The target is a VRR-NUC domain-containing protein from an uncultured Caudovirales phage, possibly a single domain of it: MHQFIHVRVPVGKRLPMTVSEKIFQDQVIKVARMQQWLVFHASPSSPRPGVWRSDGNGFPDLVLVSTSVPSRGVIFCELKTAEGKLSAEQEKYARCLINAGIEYHLWRPRDLDAIAARLGRQAKIQ

The starting design is a 72-residue minibinder: MSDASSERFRALVKEIILRSQSMSEEELERYAREVIGGIDSKGFSRPQKFILRALLNWLIRQKREARRRRRR

Here is the predicted structure of the unmutated complex.
């Protein structure tokens, strides 16, 4: 007979459930695109010497731009796993974005419902 | 907590992003130099100027990454 804990998984083998950053990123990108946001996603690259550019170190993972109905502006967001933390450079960018008046979010997999609500009209996901 | 100055800055950020979509990497680099070259005369705050420079560099990087993906 099943217990309320469900499954007869061996008691000594409890593994934490983690959503990989890639799976979470793909989920957010899918929702954004379905809600007609343009998605700009940083990829790793080598910096050139003598330039102040960061290879995305600290710059938010995604920039979302609404270009269609409804027009909803620009969102910068950092995507982390449940246990991920902002680096010092990431926090610097977040503070500068907020101080500049730009919408910024730190999102984790547990935020998926709030993400969907922010990006669309919830009922319009196709 | 609306602020007309912040709204003007946000509108500029959105405009830069949208215009960059139709530009090549080289066109965007030239555009970025023009924007940055005029940045100190536009009355932006220090955080706003930092974000504009970071955004333009990031957009150029996105064009470079998109080009790499198109090469098998």
């Amino acid at each position: 007979m099943h217990q309320f804990i469900h499954v007869r998984v061996p008691v000594g083998k409890r593994l934490p459930m983690t959503v990989s950053e890639k799976i979470f990123q793909d989920q957010v990108i899918k929702v954004a695109r379905m809600q007609q946001w343009l998605v700009f996603h940083a990829s790793p690259s080598s910096p050139r010497p003598g330039v102040w550019r960061s290879d995305g170190n600290g710059f938010p993972d995604l920039v979302l731009v609404s270009t269609s109905v409804p027009s909803r502006g620009v969102i910068f967001c950092e995507l982390k796993t449940a246990e991920g933390k902002l680096s010092a450079e990431q926090e610097k960018y977040a503070r500068c974005l907020i101080n500049a008046g730009i919408e910024y979010h730190l999102w984790r997999p547990r935020d998926l419902d709030a993400i969907a609500a922010r990006l669309g009209r919830q009922a319009k996901i196709q | 907590m609306s602020d007309a100055s912040s709204e003007r800055f946000r509108a500029l950020v959105k405009e830069i992003i949208l215009r960059s979509q139709s530009m090549s990497e080289e066109e965007l680099e030239r555009y970025a130099r023009e924007v940055i070259g005029g940045i100190d005369s536009k009355g932006f705050s220090r955080p706003q100027k930092f974000i504009l420079r970071a955004l333009l560099n990031w957009l150029i990087r996105q064009k470079r990454e998109a080009r790499r993906r198109r090469r098998r």

The site combines the target's strand residues Phe40, Val63, Val65 and Phe76, loop residues Phe59 and Ile102, and a helical stretch from Lys92 to Ala100. The binder meets this largely hydrophobic surface with its first and third helices. All structures here are computed, and every verdict on binding comes from a prediction about the interface, not a measurement.

## Positions 55 and 65

What happens when the binder takes L55R and E65Y together? The modelled interface deteriorates. In the starting design's third helix, Leu55 grazes the target's Phe59 and Phe76, while Glu65 has no steady partner. The candidate cannot be placed reliably on the target. A charge beside aromatic rings may be costly, but the two changes cannot be judged separately.

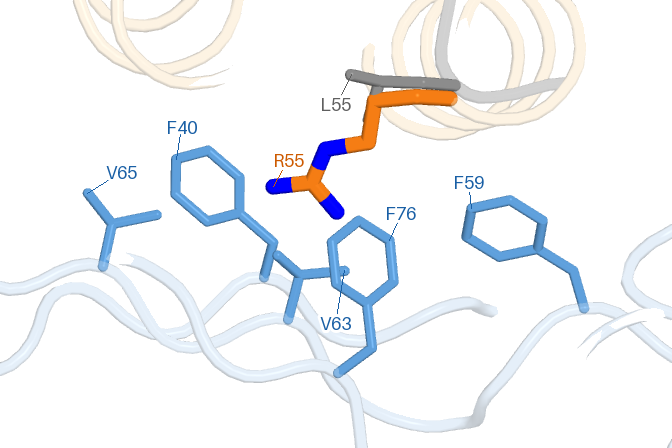
L55R overlaid on the earlier pose near target Phe40, Phe59 and Phe76, with the old side chain gray, the new one orange and target residues blue. These views use one predicted model apiece and draw its polar contacts as dashes; the text follows the consensus of the predictions, so the two can differ.

## Glutamate at 55

How does L55E fare alone? It is predicted to weaken binding, and the binder's position becomes uncertain. Leucine's contact with target Phe59 and Phe76 is light, but both charged replacements appear in poorer candidates, suggesting that this spot is too hydrophobic for a charge.

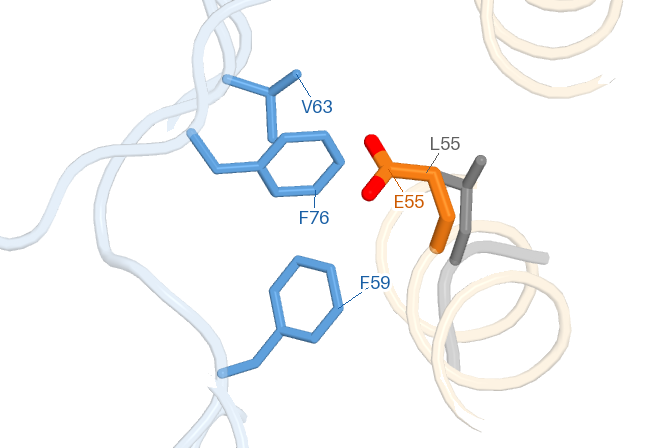
L55E overlaid on the earlier pose near target Phe59, Val63 and Phe76.

## Arginine at 51

What does I51R do? This change is predicted to impair binding. The binder's Ile51, in the third helix, rests against Cys96 and Leu97 of the target helix. No dependable arrangement emerges with arginine, whose long, charged side chain probably suits that nonpolar patch poorly.

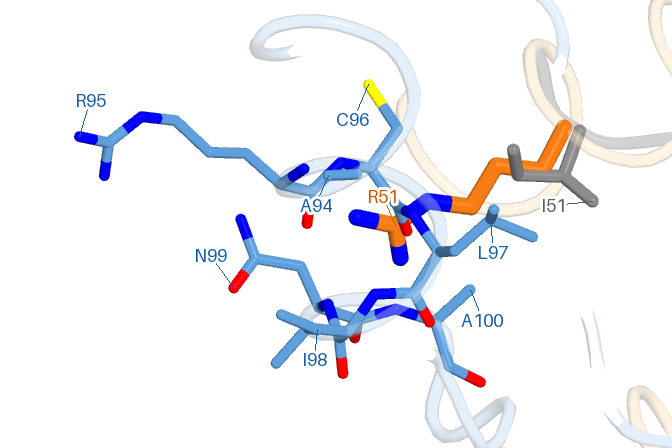
I51R overlaid on the earlier pose near target Cys96, Leu97 and Ala100.

## Tyrosine at 51

And I51Y, at the same position? The modelled interface deteriorates, again without a trustworthy placement. Tyrosine is uncharged but bulkier than isoleucine, so the shape available beside target Cys96 and Leu97 may matter as well as polarity.

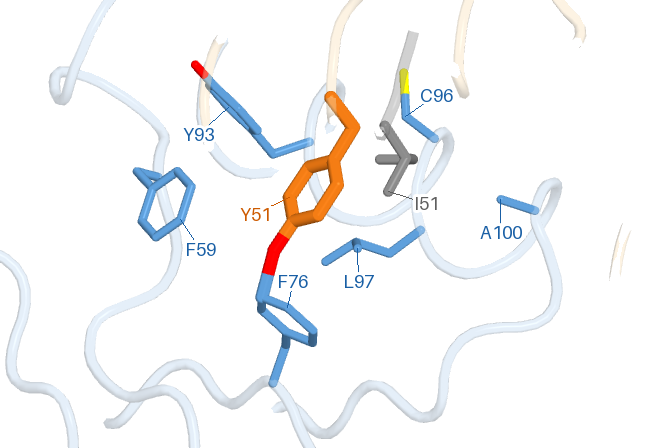
I51Y among target Phe59, Phe76, Cys96 and Leu97.

## Positions 50 and 54

What comes of pairing F50D with A54V? Together they are predicted to weaken binding. In the binder's third helix, Phe50 lies across target Lys92, Tyr93 and Cys96, and Ala54 sits against Phe59 and Tyr93. The candidate's pose is uncertain. Losing the ring, crowding the alanine's space, or both could be responsible.

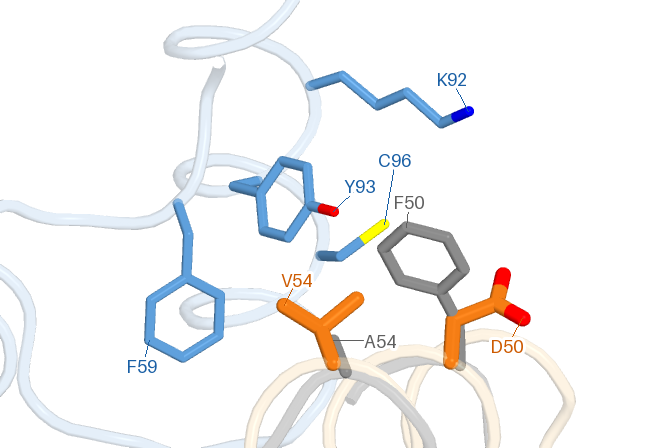
F50D and A54V overlaid on the earlier pose near target Phe59, Lys92, Tyr93 and Cys96.

## Positions 13 and 58

How does the design respond to V13F with W58S? The pair is predicted to impair binding. Val13, in the binder's first helix, meets target Phe76 and Ile102, while Trp58, in the third, covers Phe40, Ala42, Phe59 and Val63. The candidate has no reliable placement. Serine gives up a broad hydrophobic surface and phenylalanine adds bulk, but neither change is isolated.

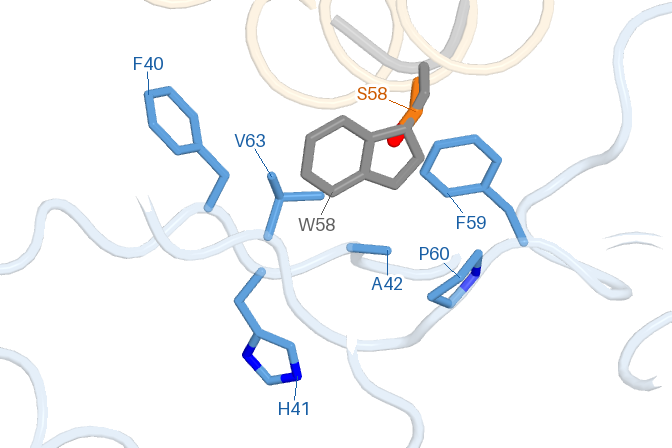
W58S overlaid on the earlier pose near target Phe40, Ala42, Phe59 and Val63.

## Tyrosine at 48

What is the effect of Q48Y? The modelled interface deteriorates. The binder's Gln48 lies against target Ala100, at the end of the target helix. A rigid ring may fit there less easily than flexible glutamine, though the pose is too uncertain to tell. The starting sequence remains the working design.

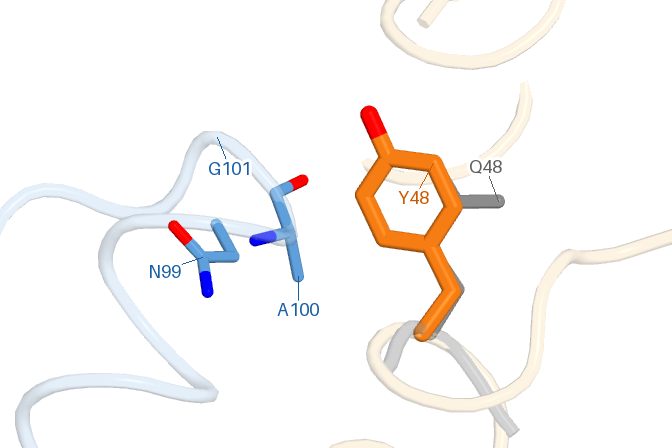
Q48Y overlaid on the earlier pose near target Asn99, Ala100 and Gly101.

## Valine at 36

Does I36V make a difference? It is predicted to strengthen binding, and it enters the working design. Position 36, in the binder's second helix, has no steady target contact before or after, and the binder's Lys14 loses a hydrogen bond to target Ser71. The contacts do not explain the gain.

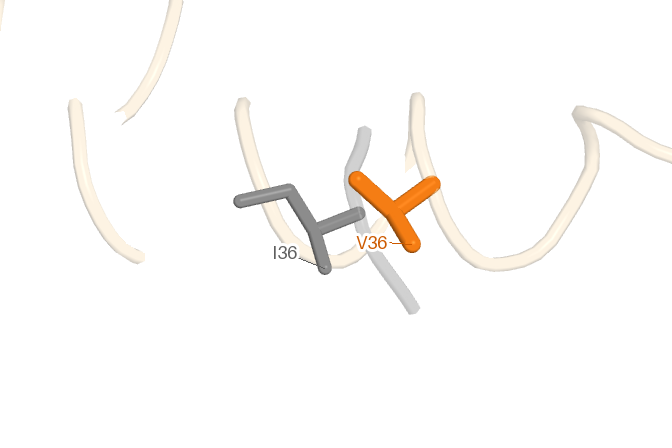
I36V, with no target residue close enough to be drawn.

## Leucine at 17

What follows from I17L? The modelled interface improves greatly. Ile17, in the binder's first helix, touches target Phe40 and Val65; leucine keeps both and reaches Val63. The binder's Gln21 also gains target Leu38, and its Leu59 gains target Phe40. Leucine branches farther from the backbone, which plausibly seats the helix better on these strands. The change is carried forward.

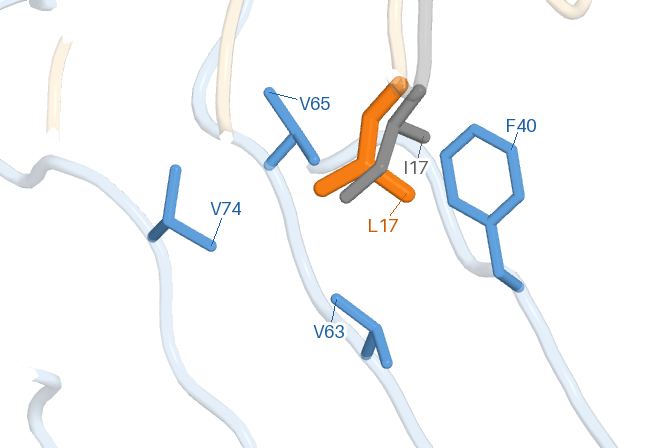
I17L beside target Phe40, Val63, Val65 and Val74.

## Leucine at 50

What about F50L? It is predicted to weaken binding sharply. Where phenylalanine spans target Lys92, Tyr93 and Cys96, leucine holds only Cys96, and the binder's Val13 loses target Ile102. New contacts, from binder Leu17 to target Val74 and binder Leu55 to target Phe59, evidently do not compensate. The ring's breadth seems to matter.

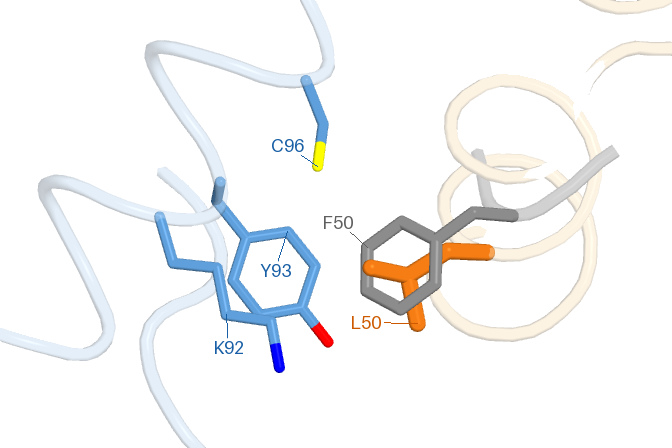
F50L beside target Lys92, Tyr93 and Cys96.

## Glycine at 18

How does L18G turn out? The modelled interface deteriorates severely. Leu18, in the binder's first helix, leans on target Val65, whereas glycine makes no steady contact. The binder's Trp58 also loses target Val63. Glycine removes hydrophobic surface and tends to loosen helices, and either could contribute.

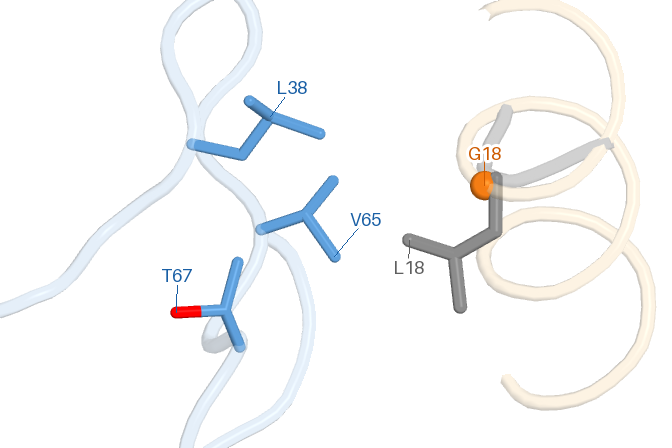
L18G near target Leu38, Val65 and Thr67.

## Tyrosine at 13

What does V13Y bring? It is predicted to impair binding greatly. Tyrosine touches target Phe76 and Ile102 just as valine does, but the binder adopts a different pose. The ring may be too large for the original arrangement, which would also fit the earlier candidate containing V13F.

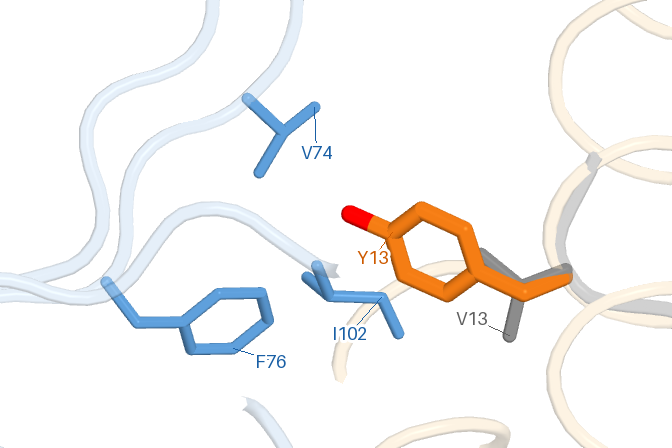
V13Y near target Val74, Phe76 and Ile102, with the old binder overlaid on the new pose.

## Positions 21 and 65

How do Q21M and E65A perform together? They are predicted to improve binding, and both join the working design. In the binder's first helix, Met21 keeps glutamine's contacts with target Leu38 and Phe40, offering a less polar side chain to hydrophobic partners. The binder's Glu65 only brushes target Ser43, and Ala65 only brushes Pro44. Methionine offers the readier explanation, but the credit belongs to the pair.

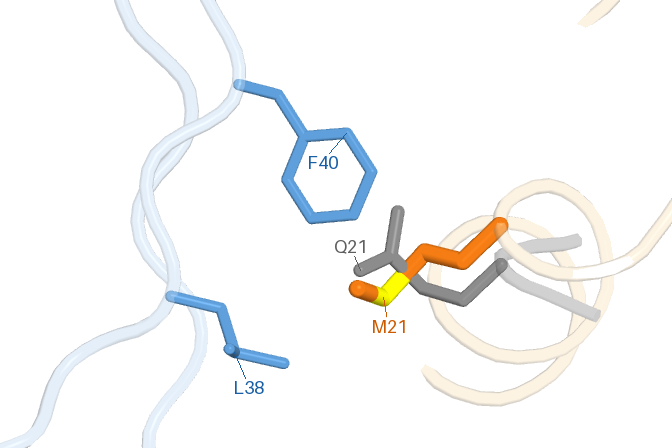
Q21M beside target Leu38 and Phe40.

## Tryptophan at 9

What results from F9W? The modelled interface is about as good as before, so the working design keeps Phe9. Either ring, early in the binder's first helix, lies against target Ala100 and Ile102. The extra bulk finds no new partner.

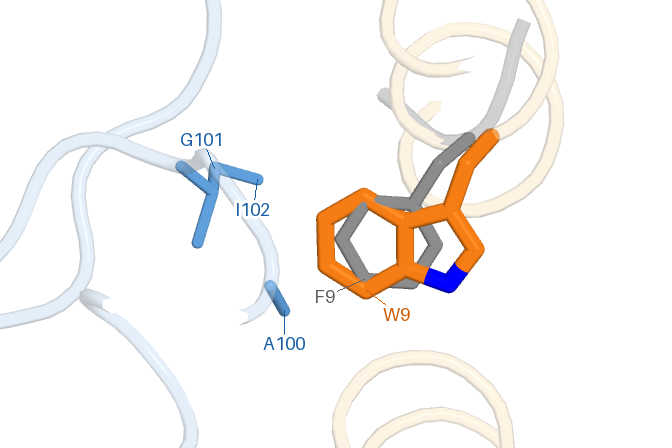
F9W beside target Ala100, Gly101 and Ile102.

## Phenylalanine at 51

Where does I51F lead? It is predicted to weaken binding by a wide margin. The ring retains target Cys96 and Leu97 and adds Phe59 and Phe76. However, the binder's Phe50 loses target Lys92 and Tyr93, and its Pro47 loses Cys96. The ring may wedge its neighbours off the target helix. Arginine, tyrosine and phenylalanine all exceed isoleucine in size, which points to limited room.

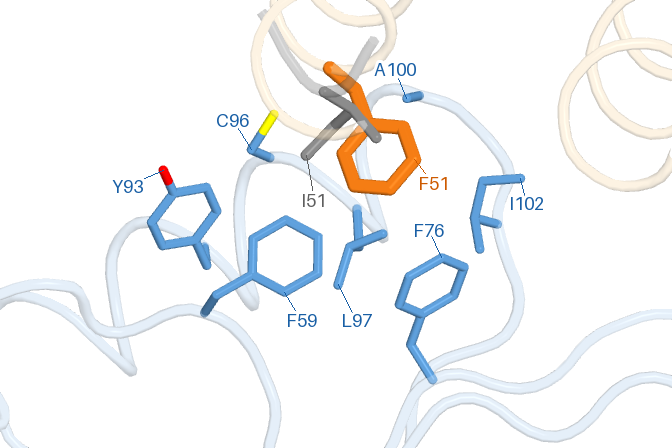
I51F among target Phe59, Phe76, Cys96 and Leu97.

## Arginine at 62

How does Q62R compare? Predicted binding is essentially unchanged. Gln62, in the binder's third helix, skims target His41, Ala42 and Ser43. Arginine lies against Phe40 and forms a hydrogen bond to the His41 backbone. The cost of ordering a long side chain may offset these contacts, and the change is not kept.

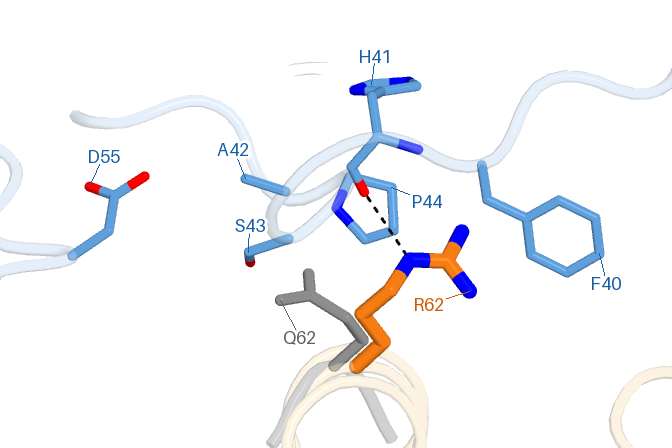
Q62R near target Phe40, His41, Ala42 and Ser43.

## Leucine at 9

What happens with F9L? The modelled interface holds roughly level, and Phe9 stays. Leucine still reaches target Ala100 and Ile102, and the binder's Ser6 gains a hydrogen bond to the Ala100 backbone. Meanwhile, binder Arg10 and Val13 lose target Ile102, and binder Pro47 loses Cys96. Position 9 appears to accept hydrophobic side chains of varied size.

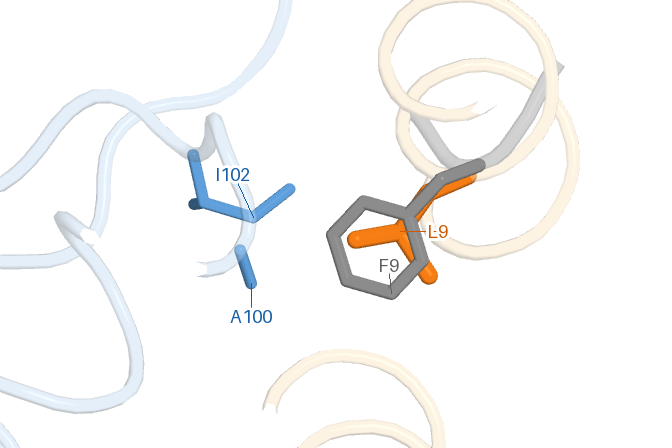
F9L beside target Ala100 and Ile102.

## What the predictions favor

The best design overall carries I36V, I17L, Q21M and E65A: MSDASSERFRALVKEILLRSMSMSEEELERYAREVVGGIDSKGFSRPQKFILRALLNWLIRQKRAARRRRRR

Its interface is modelled with confidence, and it is predicted to bind far better than the starting design.

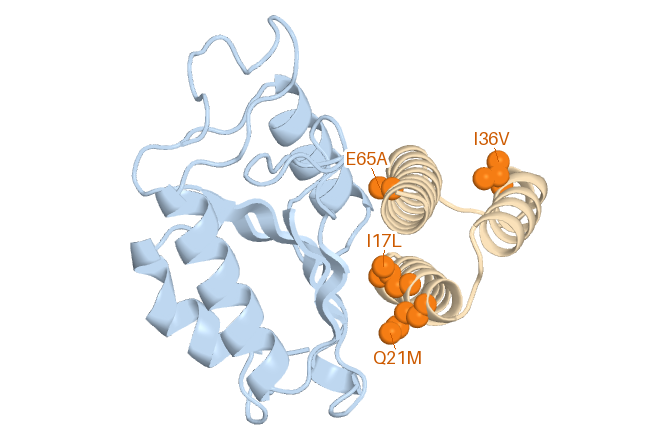
The final complex, with the target pale blue, the binder pale orange and side chains that differ from the start as orange spheres.

On the binder's first helix, the predictions favor nonpolar side chains shaped to the target's strands: compact Val13 against Phe76 and Ile102, Leu17 across Phe40, Val63 and Val65, and Leu18 against Val65 and Thr67. Met21 suits target Leu38 and Phe40, though its support comes jointly with Ala65. Position 9 accepts phenylalanine, tryptophan or leucine. The binder's Arg10 and Lys14 add hydrogen bonds to the target backbone at Gly101 and Ser66.

On the third helix, they favor a broad ring at 50 over target Lys92, Tyr93 and Cys96, isoleucine at 51 against Cys96 and Leu97, and leucine at 55. The binder's Gln48 forms a hydrogen bond to the backbone of target Ala100. Its small Ala54 and large Trp58 both meet target Phe59, although each is tested only alongside another change.

The predictions argue against charge at binder positions 51 and 55, rings at 13 and 51, tyrosine at 48, a smaller side chain at 50, and glycine at 18. An added contact is no guarantee of a better modelled interface; a side chain seems to help most when it fills its space and leaves its neighbours seated.